The target was a Fido domain-containing protein from the Terrabacteria group, and the sequence below may be only one domain of it. Many Fido proteins modify other proteins, often by attaching AMP to them.

Target sequence: MPPMPIEQMIKDDLDKILNLNIDVIDVTIELLLYVMKKQLFLDGNKRTAVIIANHYLISHGGGIIVVPAELVSEYKKLLILYYEDRSDDIKLFLKNKCWINV

The binder was a nanobody, numbered here sequentially along the chain.

Starting binder: QVKLEESGGGSVQTGGSLRLTCAASGRTLSGLSMGWFRQAPGKEREFVSGISWSGSYTGYADSVKGRFTISRDNAKNTVDLQMNSLKPEDTAIYYCAANRFFASVYQGDDYDYWGQGTQVTVSS

Predicted complex (target, then binder):
Amino acid sequence: MPPMPIEQMIKDDLDKILNLNIDVIDVTIELLLYVMKKQLFLDGNKRTAVIIANHYLISHGGGIIVVPAELVSEYKKLLILYYEDRSDDIKLFLKNKCWINV
Amino acid sequence: QVKLEESGGGSVQTGGSLRLTCAASGRTLSGLSMGWFRQAPGKEREFVSGISWSGSYTGYADSVKGRFTISRDNAKNTVDLQMNSLKPEDTAIYYCAANRFFASVYQGDDYDYWGQGTQVTVSS
Repeated sequence: MPPMPIEQMIKDDLDKILNLNIDVIDVTIELLLYVMKKQLFLDGNKRTAVIIANHYLISHGGGIIVVPAELVSEYKKLLILYYEDRSDDIKLFLKNKCWINV
Repeated sequence: QVKLEESGGGSVQTGGSLRLTCAASGRTLSGLSMGWFRQAPGKEREFVSGISWSGSYTGYADSVKGRFTISRDNAKNTVDLQMNSLKPEDTAIYYCAANRFFASVYQGDDYDYWGQGTQVTVSS
């Protein structure tokens, strides 16, 4: 099981993310990756991160993020590199290949 | 770890133009927000311009708006600052910076990586 996060630090980080002065899709991607990397939920953290991020995106009229089945292998590879602090390419991957804005 | 190097600085007369380039090595700039800051002698470092990791947002200090243009080229792994209509007040050391955890393009405290700086001197 992942370690329990420090609640106040998480609240402060989330407030900072949600108040970024950038496009809603870009905020959504930062939110998604934050929840995933910090492992805020004990069970189903990745699934929960996607639900939370899409709730935020949909509620702001910004569309939806969905990883197409044929791109799941690439997504998993990029996510590992992100966890390892070796690449942030997953951000443009999500925006350019996984974002349905309609 | 990313290393940032600024180039393109130098001396120019009032009204002239310079193009600064920030080149990154060690990792790609893809997914990083980028900024330019400057510090004149005896003054605090100040924000000049910034560009979000997606390129969808650019910000400028009021003192440079309309004269400076920030752009990024992920294929070349660079961020540029085109500086037009330069004034003596633009004289400073210009620093390139990168932010992995994007909170704001404007706030220097949010930037994780910094270049060594390049001197820009604008004479009367």

The site on the target combined helix residues (D13, K16, I17, D26, I29, E30, Y34, K37, Y82, D89, K91, L92, K95) with loop residues (L20, N21, I22, D23, D85, R86, S87, D88). It was therefore a highly charged surface, acidic and basic side chains side by side, with greasy patches around I17, L20, I22, I29 and L92. In the starting model, CDR1 and binder R100 worked along target residues 85 to 91, CDR2 lay over D26 and its neighbors, and the rest of CDR3 reached K16, I17, L20, I22 and Y34. Nobody measured binding here: the structures and the effects described are all the output of a structure prediction model.

The first mutant carried A103V in CDR3. A103 was a small side chain resting against target K16. When A103V was introduced into the starting design, predicted binding to the target improved, and the mutant became the parent. V103 made only light contact with L20, while T28, elsewhere on the binder, gained an H-bond to D89. Valine's larger greasy side chain may have suited the spot near L20, but contacts this slight do not really explain the gain.

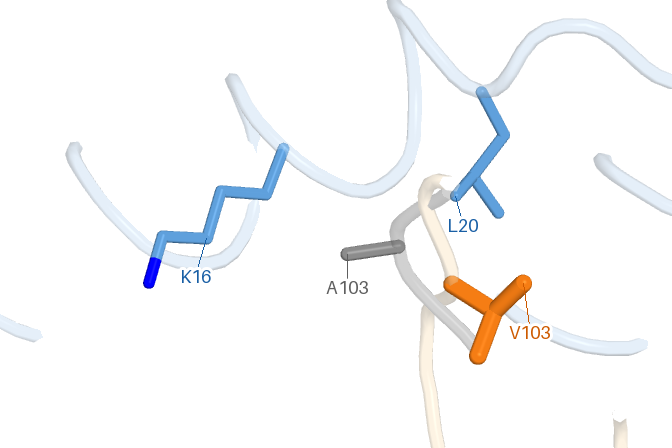
Close-up of A103V, with the old side chain in gray, the new one in orange and target residues K16 and L20 in blue. Dashes in these pictures mark polar contacts in a single prediction; the description keeps to bonds found in a majority of the models.

The next mutant combined V103A, S104N and Q107F, all in CDR3. V103 and S104 each made slight contact with L20, and Q107 had no steady contact with the target. Applied to the parent, the three mutations were predicted to be binding-neutral, so the parent stayed as it was. A103 now rested on I22, N104 still only brushed L20, and F107 made no steady contact. D110 gained a salt bridge with K16 while Y57 lost its contact with N21, changes that may have offset each other.

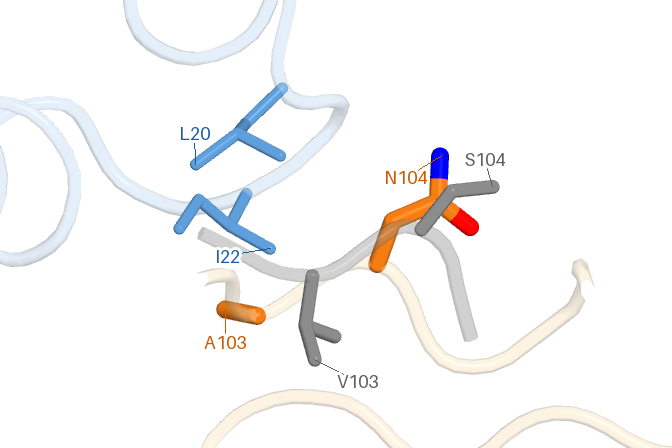
Close-up of V103A and S104N beside target residues L20 and I22.

R100N, V103S and D109A came next. R100 was the busiest residue in CDR3: it formed salt bridges with D85 and D88, its side chain H-bonded to the backbone of Y82, and its own backbone H-bonded to K91, all despite sitting close to the like-charged K37. V103 lightly touched L20, and D109 had no steady contact. Scored against the target, this mutant showed a large predicted loss in affinity and was dropped. The model no longer placed the binder with confidence, so no new contacts could be read. Asparagine carries no charge and could not have replaced the salt bridges, a likely contributor, though the three mutations were not separated.

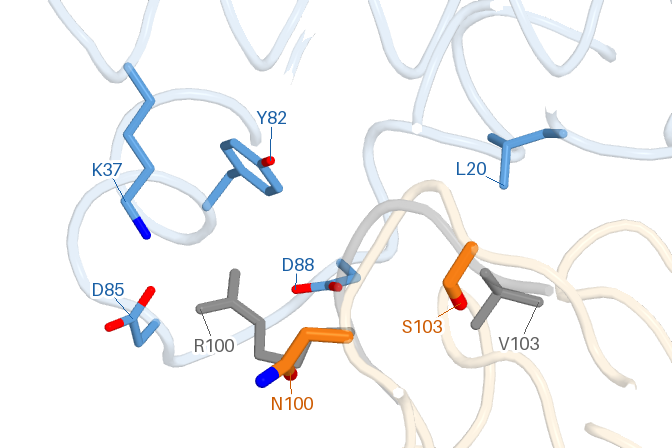
Close-up of R100N and V103S, laid onto the parent's pose, with target residues L20, K37, Y82, D85 and D88.

Another mutant trimmed three side chains: S30A in CDR1, with S54G and Y57V in CDR2. S30 H-bonded to D89, S54 H-bonded to D26, and Y57 lay against N21 and I22. The mutant looked like a much worse binder than the parent by prediction, and the parent was kept. Again no reliable placement emerged. Alanine and glycine lack the hydroxyl groups of the serines, so lost polar contacts probably mattered, but the share of each mutation is unknown.

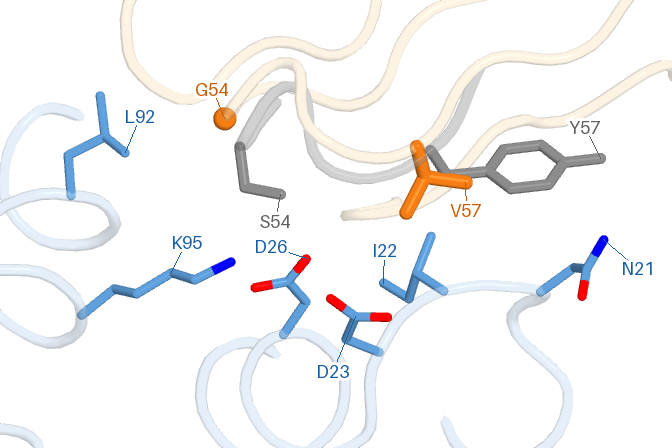
Close-up of S54G and Y57V, laid onto the parent's pose, with target residues N21, I22, D23, D26, L92 and K95.

S56T, R100M and Y106D were then tried together. S56 in CDR2 H-bonded to D23 and D26, R100 held the contacts already described, and Y106 had no steady contact. Against the parent, this mutant was predicted to lose heavily on binding, and it was not carried forward. Its pose was too uncertain to interpret. Methionine is long but uncharged, so the loss of R100's salt bridges with D85 and D88 is a reasonable partial explanation.

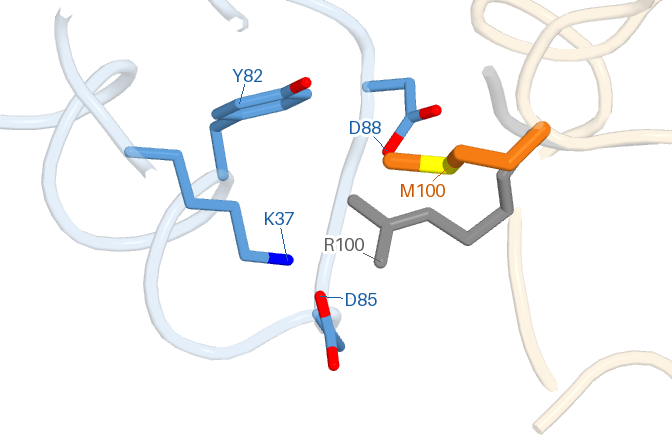
Close-up of R100M, laid onto the parent's pose, with target residues K37, Y82, D85 and D88.

S52I changed a single CDR2 residue whose serine only grazed I22. In the event of S52I, affinity for the target was predicted to increase, and the mutant became the new parent. I52 packed against I22 and D26, although Y57 gave up its contact with N21. The likely reason is that isoleucine offered I22 a larger greasy partner than serine could.

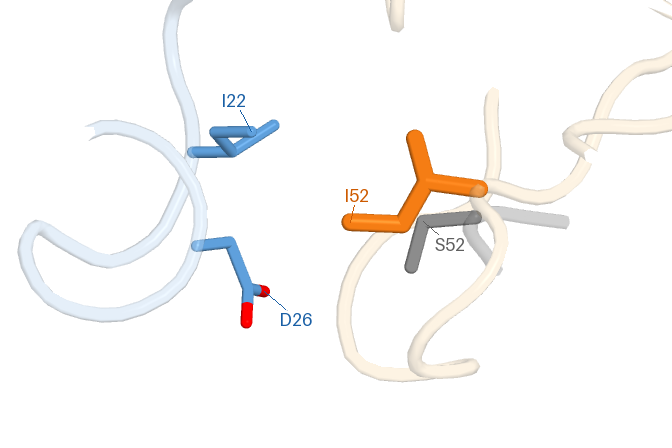
Close-up of S52I beside target residues I22 and D26.

The following mutant carried F101R, V103T and Y106N in CDR3. In the parent, F101 packed on K37 and Y82, V103 lay against L20, I22 and E30, and Y106 had no steady contact. With these mutations introduced, predicted binding improved, and all three were carried forward. R101 formed a salt bridge with D13, T103 kept only a light touch on L20, N106 made no steady contact, and F102 gained packing on Y34. The new pairing of opposite charges may have helped, but the mutations were not tested singly.

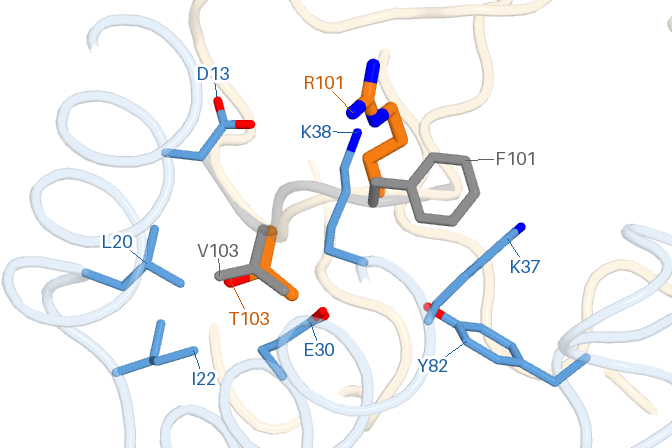
Close-up of F101R and V103T with target residues D13, L20, I22, E30, K37, K38 and Y82.

G31Q replaced the CDR1 glycine whose backbone H-bonded to K91. Applied to the parent, G31Q strongly disfavored binding in the prediction, and the parent stayed. The model lost its confident placement. Glutamine is far bulkier than glycine, so crowding was a likely cause.

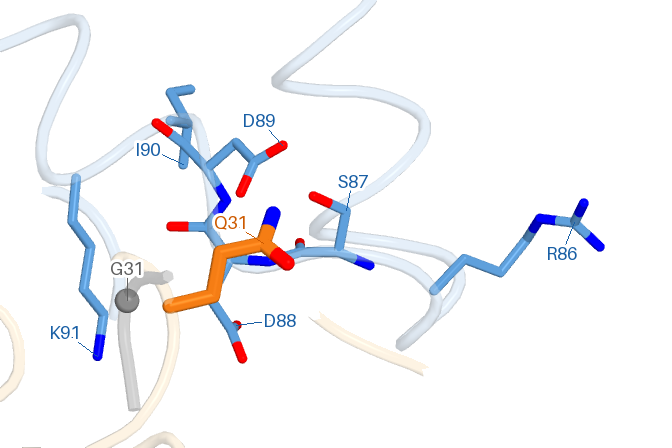
Close-up of G31Q, laid onto the parent's pose, with target residues R86, S87, D88, D89, I90 and K91.

W53Y exchanged one aromatic residue for a smaller one in CDR2. W53 packed across D26, I29, K91, L92 and K95, and H-bonded to E30. Scored against the target, W53Y gave a large predicted loss in affinity and was set aside. Y53 still packed on D26, K91 and L92 and H-bonded to D26, but it no longer reached I29, K95 or E30; R27 gained contact with S87. Tyrosine's smaller surface probably covered too little of the site.

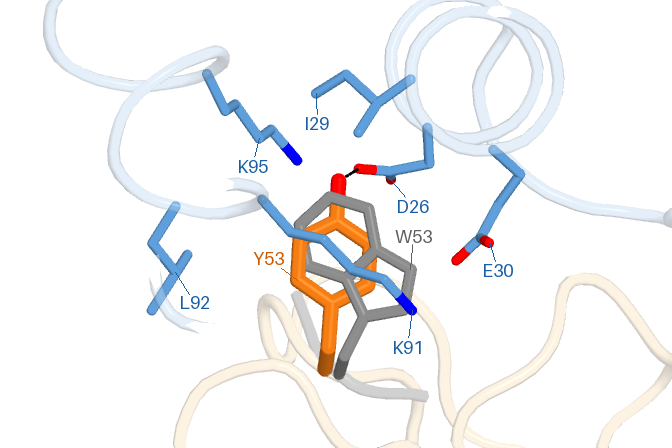
Close-up of W53Y with target residues D26, I29, E30, K91, L92 and K95.

R100I changed the CDR3 arginine alone. R100 still bridged D85 and D88, packed on D85, and H-bonded through its backbone to K91, with K37 nearby. The R100I mutant looked like a worse binder than the parent by prediction, and it was not kept. I100 only skimmed D88. An uncharged side chain could not maintain the salt bridges, and relief from the like charge of K37 apparently did not compensate.

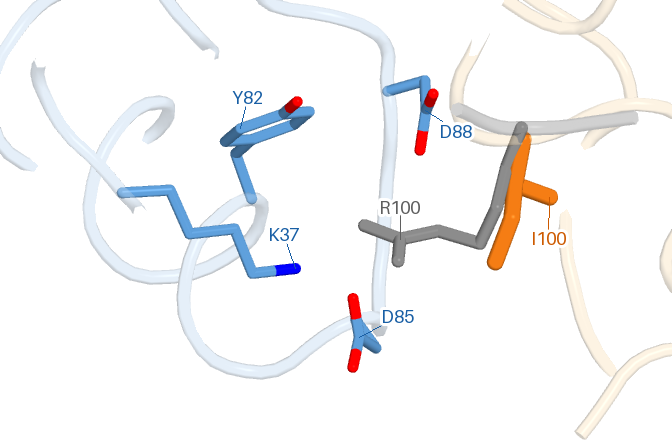
Close-up of R100I with target residues K37, Y82, D85 and D88.

N99G and R101F were paired next. N99 had no steady contact, while R101 held the salt bridge with D13. Against the parent, this pair was predicted to win on binding by a large margin, and the mutant became the parent. F101 packed on K37, F102 gained a backbone H-bond to E30, and G99 made no steady contact. These came at the cost of the D13 salt bridge and the T28 H-bond to D89. The added H-bond at F102 may have contributed, but the contacts alone cannot divide the gain between the two mutations.

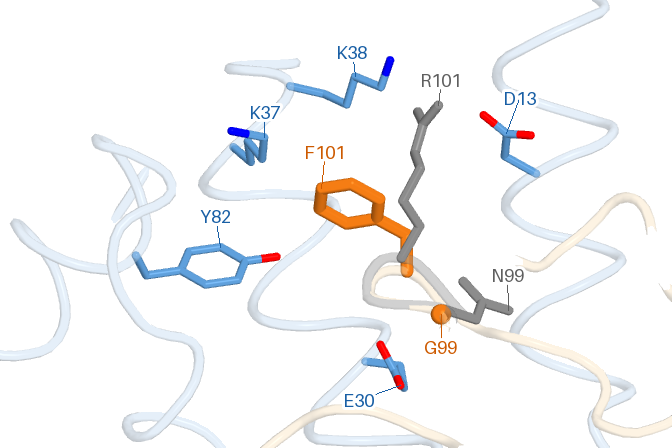
Close-up of N99G and R101F with target residues D13, E30, K37, K38 and Y82.

The next mutant joined W53R and S56K in CDR2 to F102E in CDR3. W53 had its broad packing and its H-bond to E30, S56 H-bonded to D26, and F102 packed on D13, K16, I17, E30 and Y34 besides its backbone H-bond to E30. In the event of all three, affinity was predicted to decrease greatly, and the parent was retained. No dependable pose remained. Two large aromatic surfaces were lost at once, which probably outweighed any attraction between the new lysine or arginine and the acidic residues nearby.

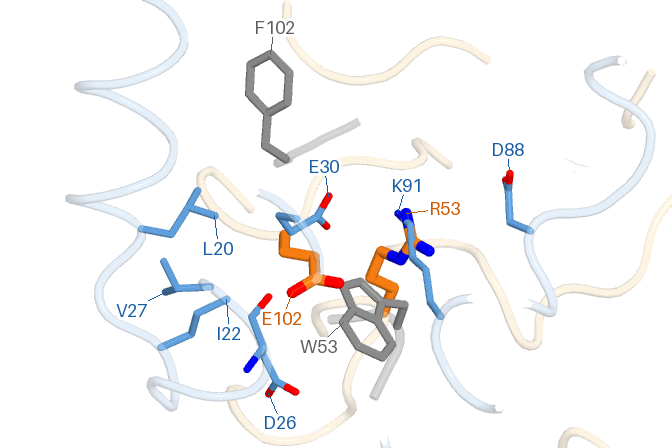
Close-up of W53R and F102E, laid onto the parent's pose, with target residues L20, I22, D26, V27, E30, D88 and K91.

R100L again changed position 100 alone, where arginine bridged D85 and D88 and H-bonded through its backbone to K91. When R100L was introduced into the parent, predicted binding declined sharply, and the mutation was rejected. The binder could not be placed confidently. As with isoleucine, leucine's lack of charge was the likely problem.

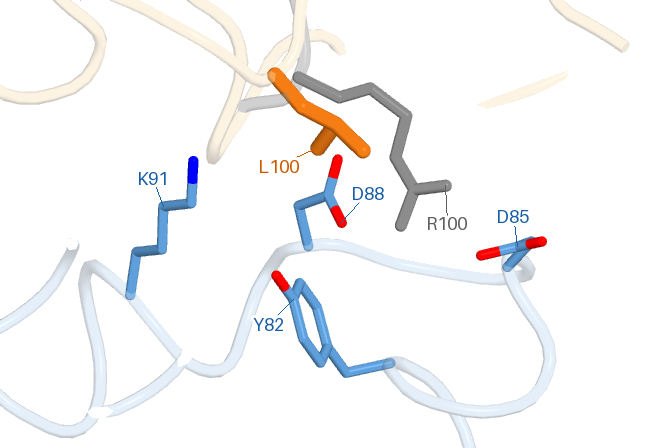
Close-up of R100L, laid onto the parent's pose, with target residues Y82, D85, D88 and K91.

V105D and D109A altered two CDR3 residues that had no steady contact with the target. Applied to the parent, the pair strongly disfavored binding in the prediction, and neither was carried forward. The pose became unreliable. The parent's contacts do not explain this result; a disturbed loop is possible, but nothing here shows it.

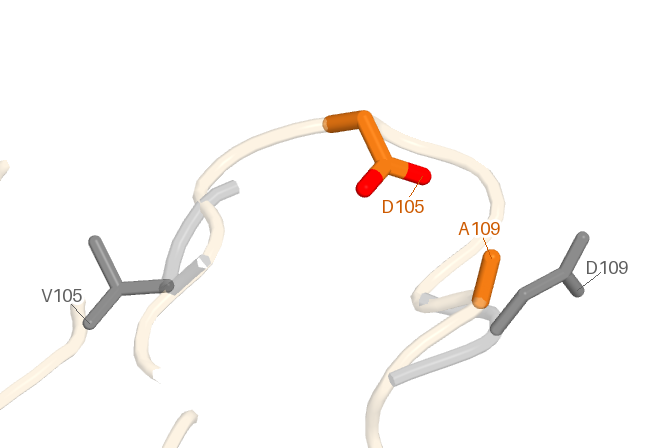
Close-up of V105D and D109A, where no target residue is close enough to be drawn.

F102W, S104G and D110N followed. F102 had the wide packing described above, S104 lightly touched K16 and L20, and D110 formed a salt bridge with K16. Scored against the target, the mutant showed a large predicted loss in affinity, leaving the parent in place. W102 packed only on L20 and E30 and lost the backbone H-bond; G104 and N110 had no steady contacts. T28 regained its H-bond to D89, but R100 again sat near K37. Neutral N110 could not form the salt bridge with K16, which may be part of the reason.

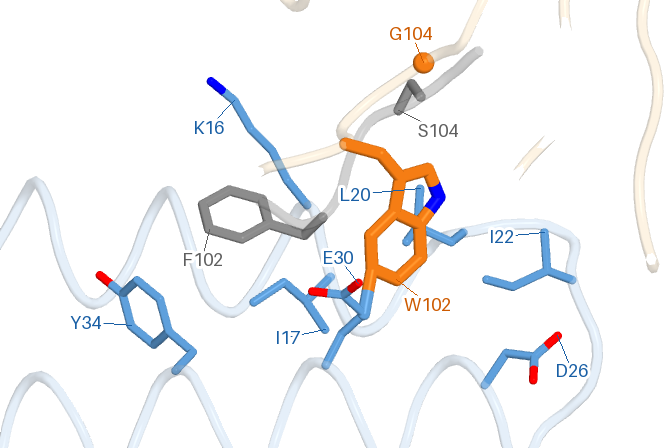
Close-up of F102W and S104G with target residues K16, I17, L20, I22, D26, E30 and Y34.

Another mutant combined R27S and G31A in CDR1 with S56Y in CDR2. R27 formed a salt bridge with D88 and its side chain H-bonded to the backbone of D85, G31 H-bonded through its backbone to K91, and S56 H-bonded to D26. The mutant looked like a far worse binder than the parent by prediction and was discarded. No confident arrangement was recovered. Serine could not replace the charge of R27, a probable factor, but the three effects remain tangled.

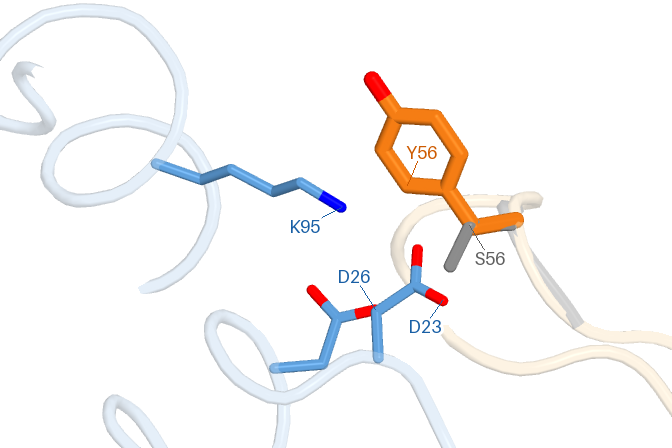
Close-up of S56Y, laid onto the parent's pose, with target residues D23, D26 and K95.

The best design overall was thus the parent established by N99G and R101F. Compared with the start it carried S52I, N99G, A103T and Y106N, with F101 back to its original identity, and it was predicted to bind far better.

Final binder: QVKLEESGGGSVQTGGSLRLTCAASGRTLSGLSMGWFRQAPGKEREFVSGIIWSGSYTGYADSVKGRFTISRDNAKNTVDLQMNSLKPEDTAIYYCAAGRFFTSVNQGDDYDYWGQGTQVTVSS

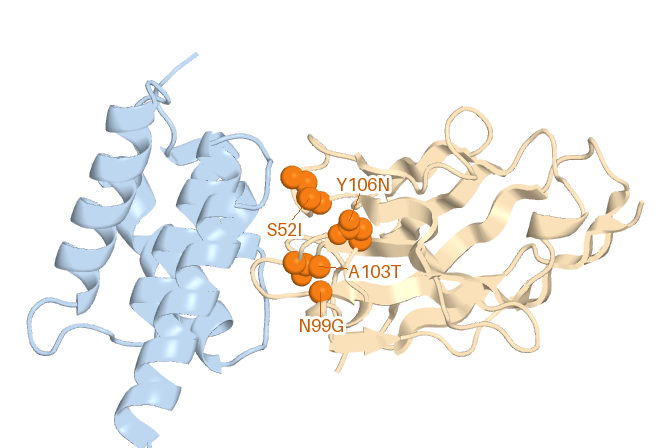
The whole final complex, with the target in pale blue, the binder in pale orange and the side chains that differ from the start as orange spheres.

For this target, the predictions favor a positive charge at binder position 100, facing D85 and D88. Isoleucine and leucine each scored worse there alone, and asparagine and methionine did so in combinations. They also favor a full tryptophan at 53, since even tyrosine fell well short, and glycine at 31, where glutamine alone was costly. A greasy side chain at 52 suits I22. Phenylalanine at 102 appears valuable against the K16, I17 and Y34 patch, though its replacements were only tested alongside others. The same caution applies to keeping R27 and D110 for their salt bridges, Y57 for its packing on I22, and small serines at 30, 54 and 56 for their H-bonds to D89 and D26. Position 103 looks forgiving, as alanine, valine and threonine all appeared in workable designs. Position 101 accepted both arginine and phenylalanine, with the best prediction pairing phenylalanine with G99. What the predictions advise against is removing charge opposite D85 and D88, shrinking W53, adding bulk at G31, and assuming that CDR3 residues without target contacts, such as V105 and D109, can be changed freely.